Nanobody mutants against a MazG domain protein

The target is the NTP pyrophosphohydrolase MazG putative catalytic core domain-containing protein from Pseudomonadota.

Target sequence: MNREQYLLVCLAEECAEVAQRVSKALRFGLDEIQPGQKLTNSQRITQELNDLAAVAEMLIADKSIDGLQRGAVDAKKAKVKAFMAYSVQCGTLTPESK

Starting nanobody, numbered sequentially along the chain: QVQLQESGGGLVQAGGSLRLSCAASGRTSDIGNMGWYRQAPGKERELVATISYRRNTYYADSVRGRFTIARDNAKNTVYLQMNSLNPEDTAVYYCNAEKLVLFPSPEDQYWGQGTQVTVSS

Every structure and outcome here comes from computer prediction, with nothing measured in a laboratory.

1. With the starting nanobody as the template, what do the CDR3 replacements L102P and F103D do? Prediction: The mutant comes out behind, and the template stays. Proline removes a backbone NH, and aspartate puts a charge in place of an aromatic ring. Neither design has a reliable position on the target, however, so contacts cannot explain the difference.

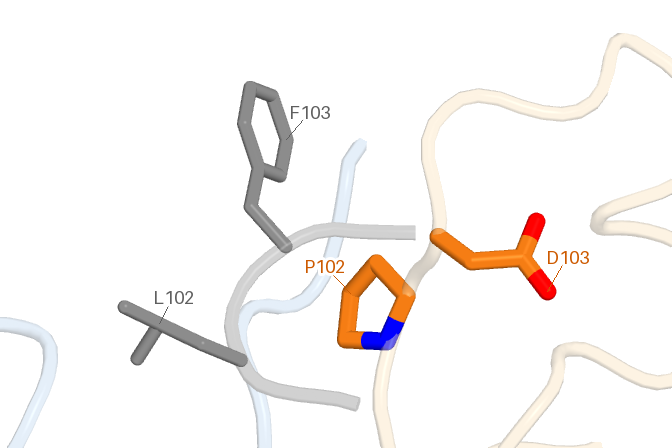
L102P and F103D with the old binder laid onto the new pose, old side chains gray and new ones orange, and no target residue (blue in later close-ups) near enough to draw. The close-ups each come from a single predicted structure, whose polar contacts are dashed; the discussion ignores those that don't recur across predictions.

2. How does a mutant with L100Y and S105G in CDR3 compare? Prediction: It comes out ahead and becomes the template. A credible complex now appears, with Y100 resting against target I60, K63 and D66 and hydrogen bonding to D66 and the I65 backbone. G105 makes no lasting contact. Tyrosine's broad ring and hydroxyl plausibly anchor the loop, although glycine's flexibility may also contribute.

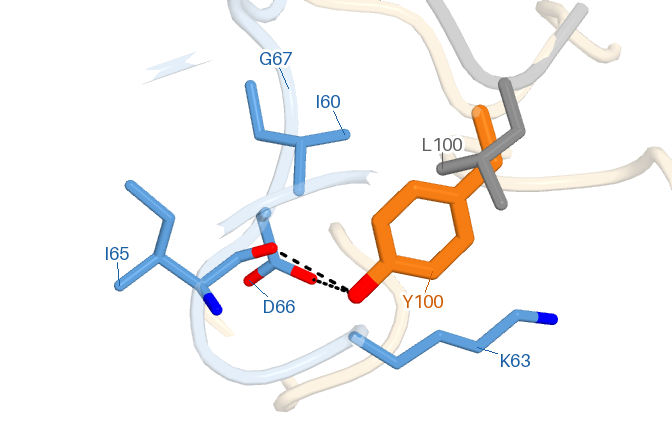
L100Y beside target I60, K63, I65 and D66.

3. What follows from T50E in CDR2 and P104W in CDR3? Prediction: The pair is expected to reduce affinity sharply. In the template, T50 lies against target Q69, while P104 touches L68 and hydrogen bonds to R70 through its backbone. The mutant has no dependable pose. Tryptophan may crowd this spot or lose the bend that proline imposes, and the charged glutamate could also be responsible.

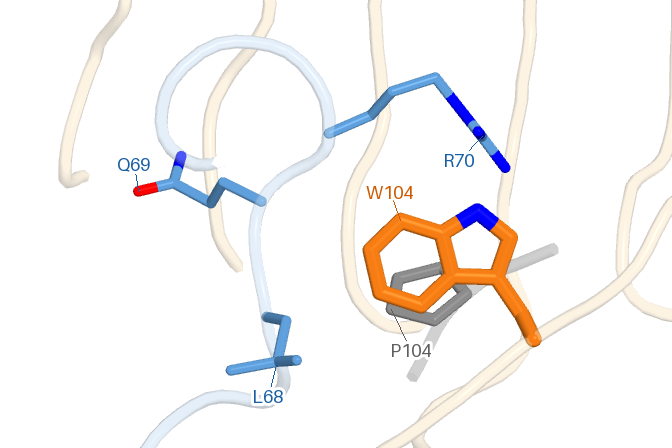
P104W beside target L68, Q69 and R70.

4. What is the effect of N33Q in CDR1 with Y100G in CDR3? Prediction: This mutant falls far behind and cannot be placed reliably. Glycine removes the ring and hydroxyl that meet target I60 through D66. The template's N33 touches target Q69 and hydrogen bonds to the L68 backbone, an arrangement that the longer glutamine may overshoot.

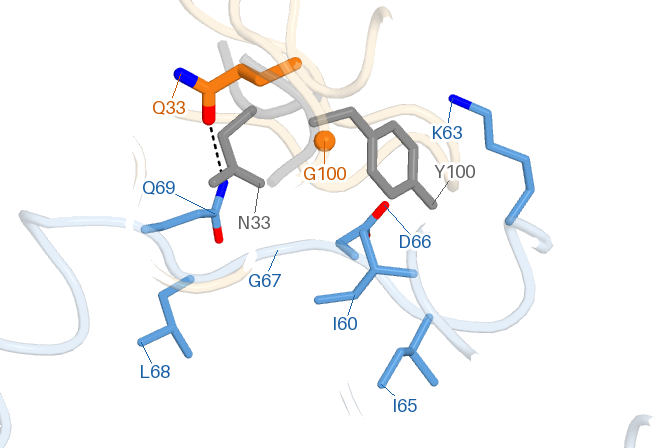
Y100G and N33Q with target I60, K63, D66, L68 and Q69.

5. How do R54E in CDR2 and L102I in CDR3 fare? Prediction: A large reduction in affinity is expected, and no clear complex forms. The template's R54 hydrogen bonds to the backbone of target K63 and S64 and lies along D66, which could repel a glutamate. L102 nestles against target A53, A56, E57 and I60, with a backbone-to-backbone hydrogen bond to L68. Isoleucine branches closer to the main chain and may fit poorly.

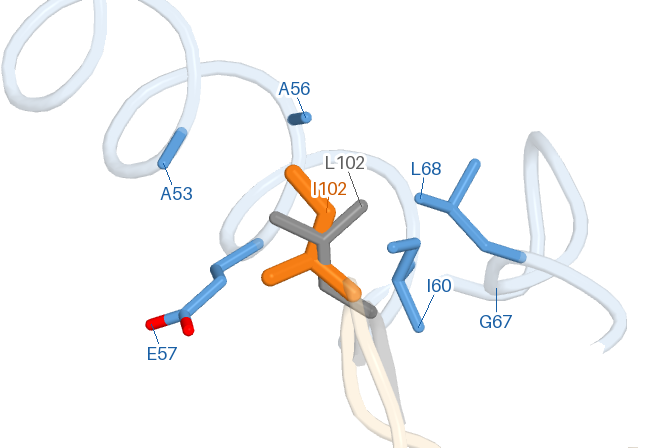
L102I beside target A53, A56, E57, I60 and L68.

6. What happens with R54K in CDR2 and F103L in CDR3? Prediction: These replacements are expected to enhance affinity, and both enter the template. K54 keeps the positive charge and hydrogen bonds to target K63 and D66, trading the S64 bond for contact with S64 and I65. L103 reaches target R70 as well as L68. Binder T50 also gains a hydrogen bond to Q69, and L102 now rests on L68. Closer packing may explain the gain, but neither replacement is tested alone.

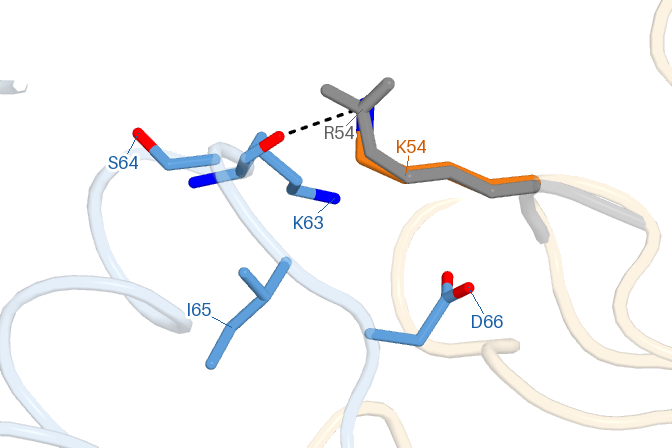
R54K beside target K63, S64, I65 and D66.

7. Where do the CDR2 replacements N56Q and Y58V leave the design? Prediction: It comes out behind the template. Q56 preserves the backbone hydrogen bond to target Q69. The Y58 ring covers target A72 and A75, whereas the shorter valine only grazes Q69 and A72. Uncovering that small nonpolar patch on the helix is the likelier cause.

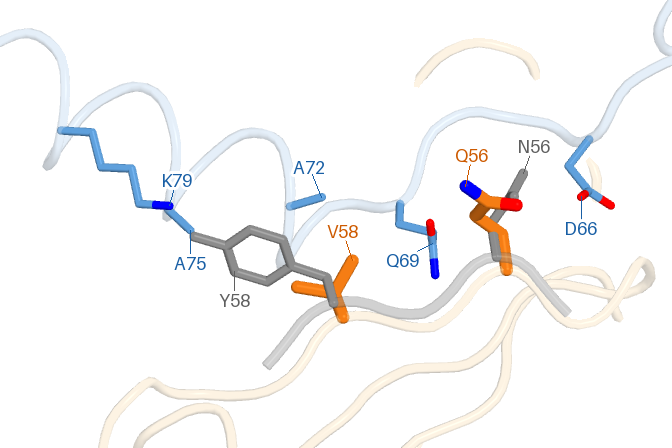
Y58V and N56Q with target D66, Q69, A72 and A75.

8. What do S52N and Y53E, neighbors in CDR2, bring about? Prediction: The mutant lands far behind, without a trustworthy pose. The template's S52 sits against target D66 and Q69 and hydrogen bonds to D66, as does the backbone of binder Y53. Asparagine may be too large for serine's place, while glutamate brings a negative charge near the target aspartate.

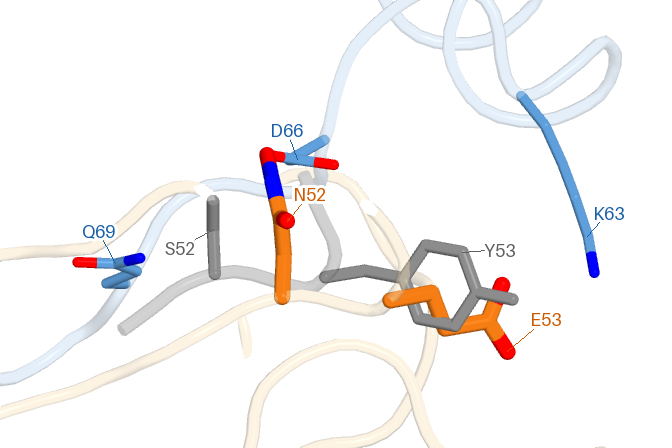
S52N and Y53E with target K63, D66 and Q69.

9. How does CDR3 respond to E98D and Y100V? Prediction: Affinity is expected to drop steeply, and the binder's placement becomes uncertain. E98 hydrogen bonds to the backbone of target R70, which the shorter aspartate may not reach. Valine is nonpolar but has neither tyrosine's span across target I60, K63 and D66 nor its hydroxyl. Either loss could matter.

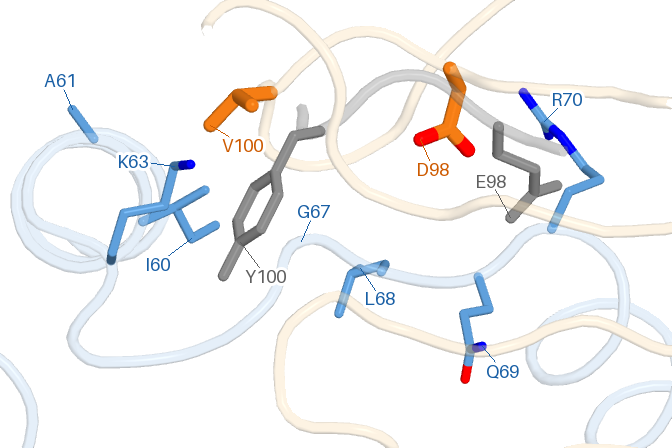
Y100V and E98D with target I60, K63, Q69 and R70.

10. What results from N33D in CDR1 and L103F in CDR3? Prediction: The mutant comes out behind. F103 still meets target L68 and R70. D33 hydrogen bonds to target Q69, but loses the L68 backbone bond and sits near the like charge of D66, which may be the main cost. Binder T50 and L47 also let go of Q69 and G71, respectively, while S29 and Y53 gain contact with target K63, and N56 with D66.

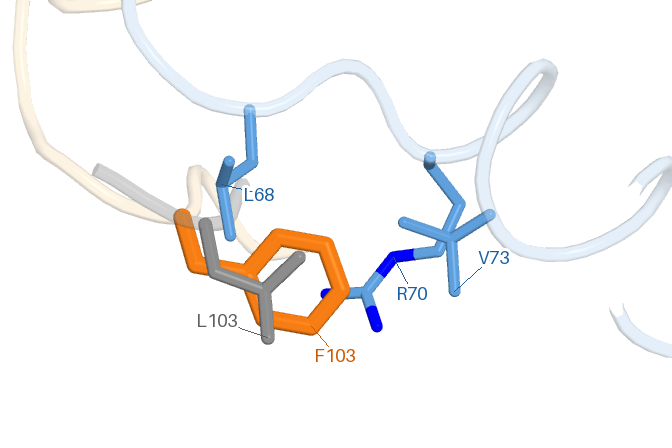
L103F beside target L68, R70 and V73.

11. What is the outcome of Y58M in CDR2 and Q109E in CDR3? Prediction: They are expected to reduce affinity. Methionine keeps target A72 but loses A75, suggesting that a flexible chain covers the patch less well than a ring. E109 gives up glutamine's faint contact with target R70. Binder N33 and T50 also slip off Q69, and L47 off G71, although the S29 backbone gains a hydrogen bond to K63.

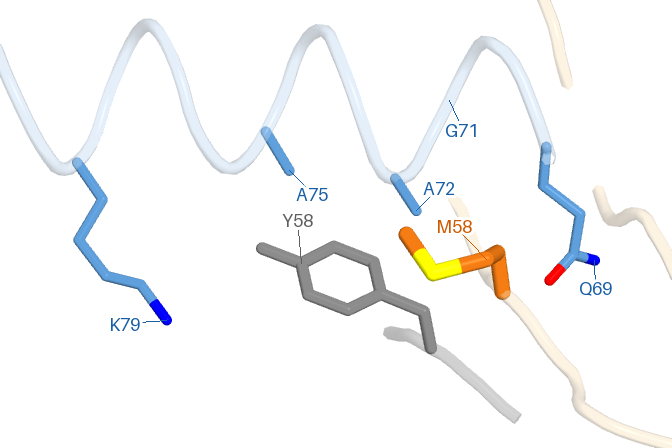
Y58M beside target Q69, A72 and A75.

12. What comes of M34L in CDR1 and I51Y in CDR2? Prediction: The mutant comes out ahead and takes over as the template. Position 34 has no persistent target contact either way, and position 51 still only brushes Q69. Binder N56 gains a hydrogen bond to target D66, while T50 loses its bond to Q69 and Y100 its bond to D66. These contacts do not clearly explain the gain, which may reflect how the loops are supported.

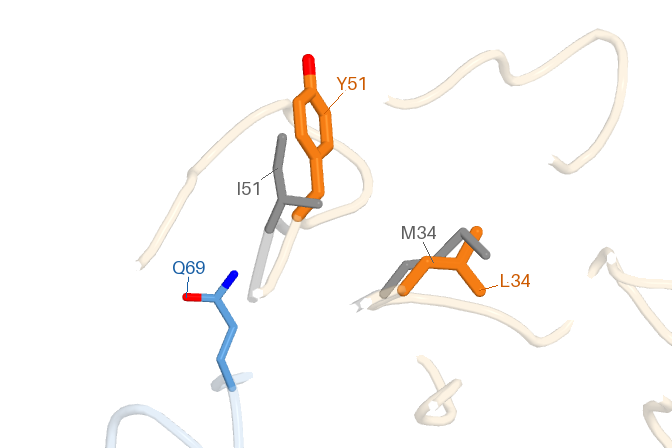
I51Y and M34L with target Q69.

13. How do K54N in CDR2 and L102F in CDR3 measure up? Prediction: The design falls behind the template. F102 keeps leucine's contacts and adds target A56, so there is evidently some room for a ring. N54 hydrogen bonds to target D66 but no longer reaches K63, S64 or I65. Losing lysine's length and charge is a plausible cause, though a cost from phenylalanine cannot be excluded.

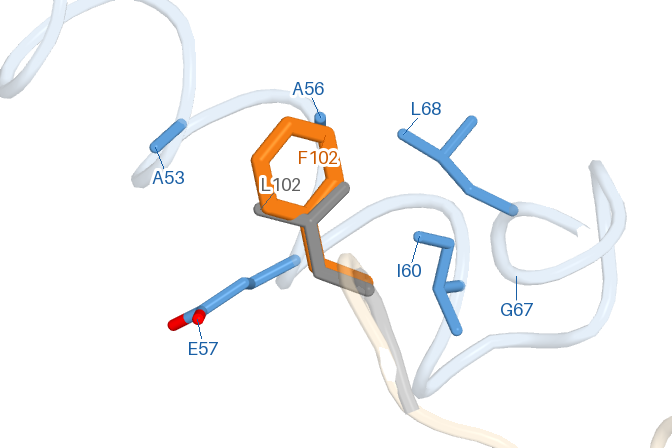
L102F beside target A53, A56, E57, I60 and L68.

14. What do Y51F in CDR2 and L102E in CDR3 do together? Prediction: They are expected to reduce affinity greatly. F51 skims target Q69 just as tyrosine does. E102 keeps the backbone bond to target L68 but loses its packing there, and puts a carboxylate among A53 and I60, close to the negative E57. Repulsion and burial of that charge probably account for the drop. Binder E98 also stops lying against target R70.

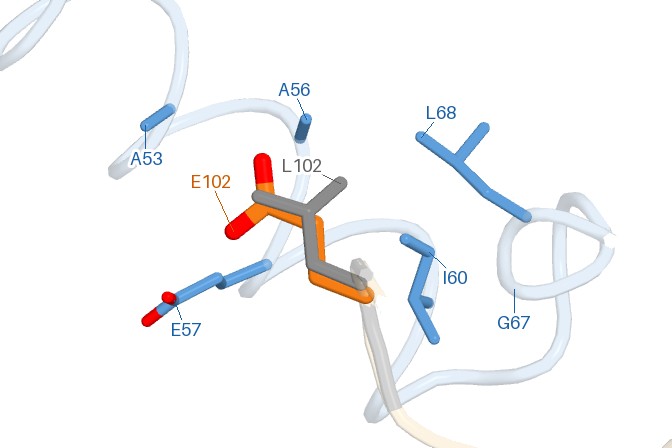
L102E beside target A53, A56, E57, I60 and L68.

15. How does the design fare with N33S in CDR1 and T50Q in CDR2? Prediction: It comes out behind. Q50 still contacts target Q69, but S33 hardly reaches that residue and loses the hydrogen bond to the L68 backbone, perhaps because serine is too short. CDR2 also loosens, with K54 leaving target S64, N56 losing its backbone bond to Q69, and Y58 leaving A75.

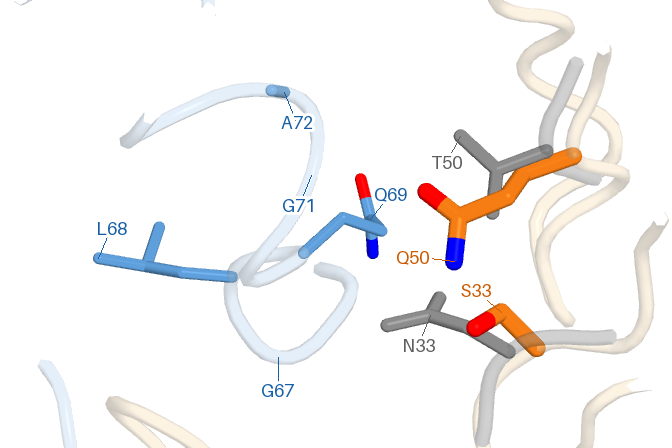
N33S and T50Q with target G67, L68, Q69 and G71.

16. What is the effect of S52R and N56Y in CDR2? Prediction: The mutant trails by a wide margin and has no well-defined pose. In the template, S52 and N56 both hydrogen bond to target D66. Arginine could in principle pair with aspartate, but these bulky side chains probably cannot reproduce the compact arrangement around it.

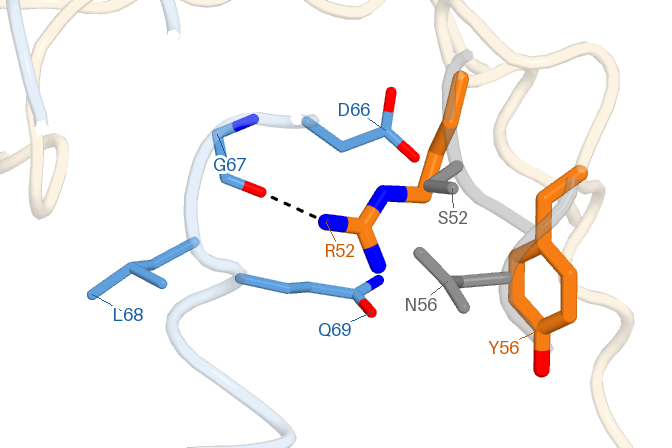
S52R and N56Y with target D66, L68 and Q69.

17. What follows from Y51T and S52K in CDR2? Prediction: Expected affinity falls heavily, and no convincing complex remains. Y51 has only marginal contact with target Q69, though it may support the loop. Lysine displaces the serine that bonds to target D66. As with arginine, an opposite charge does not appear to make up for the added length.

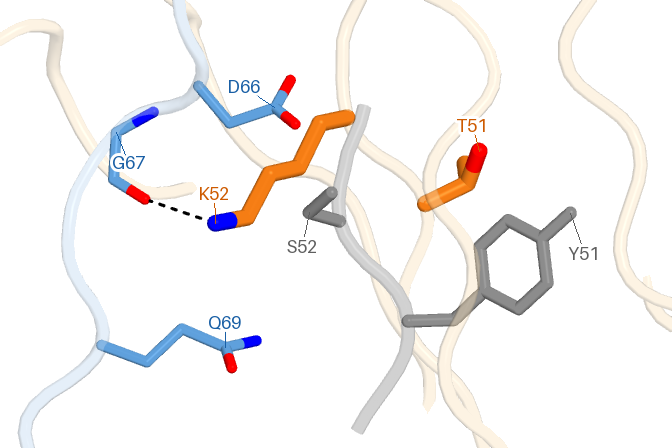
S52K and Y51T with target D66, G67 and Q69.

18. What happens with S52P in CDR2 plus L102I and L103I in CDR3? Prediction: This mutant comes out far behind, with its position unresolved. Proline cannot donate serine's hydrogen bond to target D66. The isoleucines remain nonpolar but change the shapes that meet target A53, E57, I60 and L68 at position 102, and L68, R70 and V73 at position 103. Any of these changes could disrupt the fit.

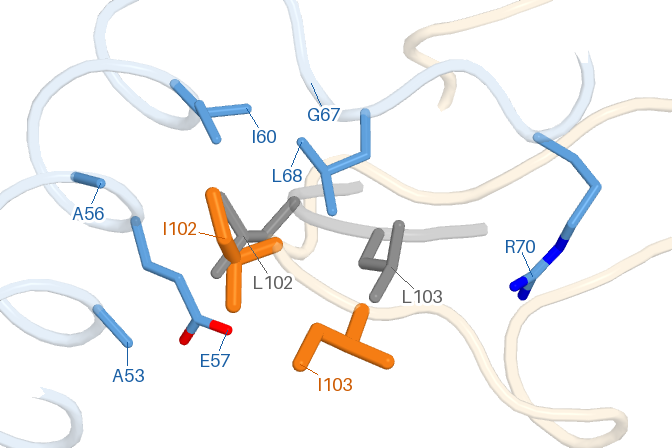
L102I and L103I with target A53, E57, I60, L68 and R70.

19. How does a mutant with Y51F, T57I and Y58F in CDR2 compare? Prediction: It is expected to enhance affinity and becomes the template. F58 covers target A72 and A75 as tyrosine does, suggesting that the hydroxyl is dispensable. F51 still just brushes Q69, and position 57 remains without a stable target contact. All three replacements are more hydrophobic, but the unchanged contacts do not reveal which helps.

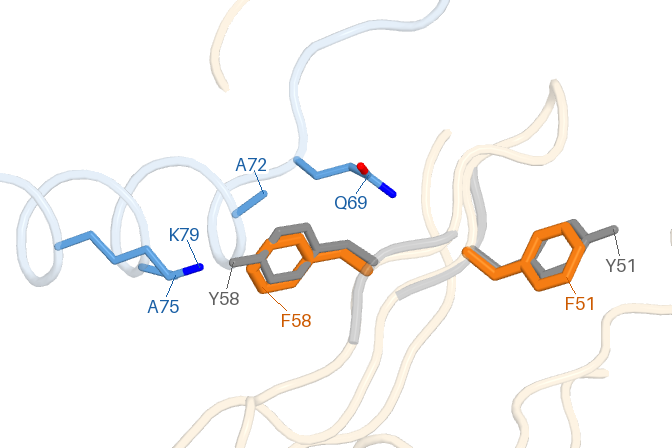
Y58F and Y51F with target Q69, A72 and A75.

This last template is the best design overall, far ahead of the start in the prediction and with a confidently modelled interface. It carries M34L, I51F, R54K, T57I, Y58F, L100Y, F103L and S105G.

Final sequence: QVQLQESGGGLVQAGGSLRLSCAASGRTSDIGNLGWYRQAPGKERELVATFSYKRNIFYADSVRGRFTIARDNAKNTVYLQMNSLNPEDTAVYYCNAEKYVLLPGPEDQYWGQGTQVTVSS

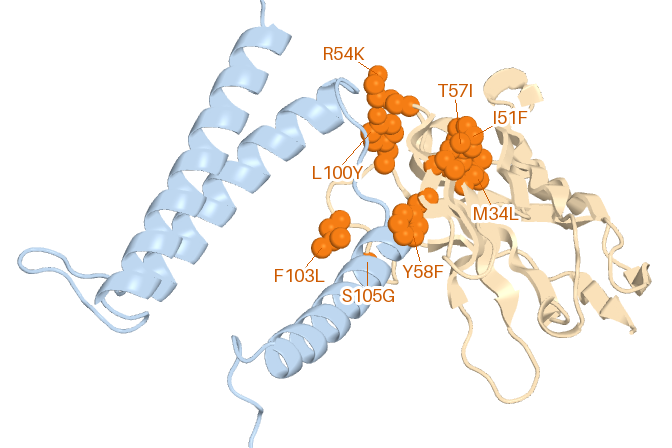
The final complex, with the target pale blue, the binder pale orange and side chains that differ from the start shown as orange spheres.

The predictions favor a binder that grips the target loop from K63 to Q69 and covers the helices on either side. Because the replacements come in groups, each position's preference is an inference.

In CDR3, they favor tyrosine at 100, spanning target I60, K63 and D66 and bonding to the I65 backbone. Leucine suits 102, against A53, E57, I60 and L68, and also 103, against L68 and R70. E98 and P104 add hydrogen bonds to target R70.

Around target D66, the preferred binder residues are a small serine at 52, asparagine at 56 and a long, positive lysine at 54. Neutral N33 and T50 meet target Q69, with N33 also bonding to the L68 backbone. An aromatic ring at 58 covers target A72 and A75, and framework L47 rests on G71.

The predictions argue against new negative charges near target E57 or D66, replacing S52, shrinking Y100, putting isoleucine at 102, or giving up the ring at 58.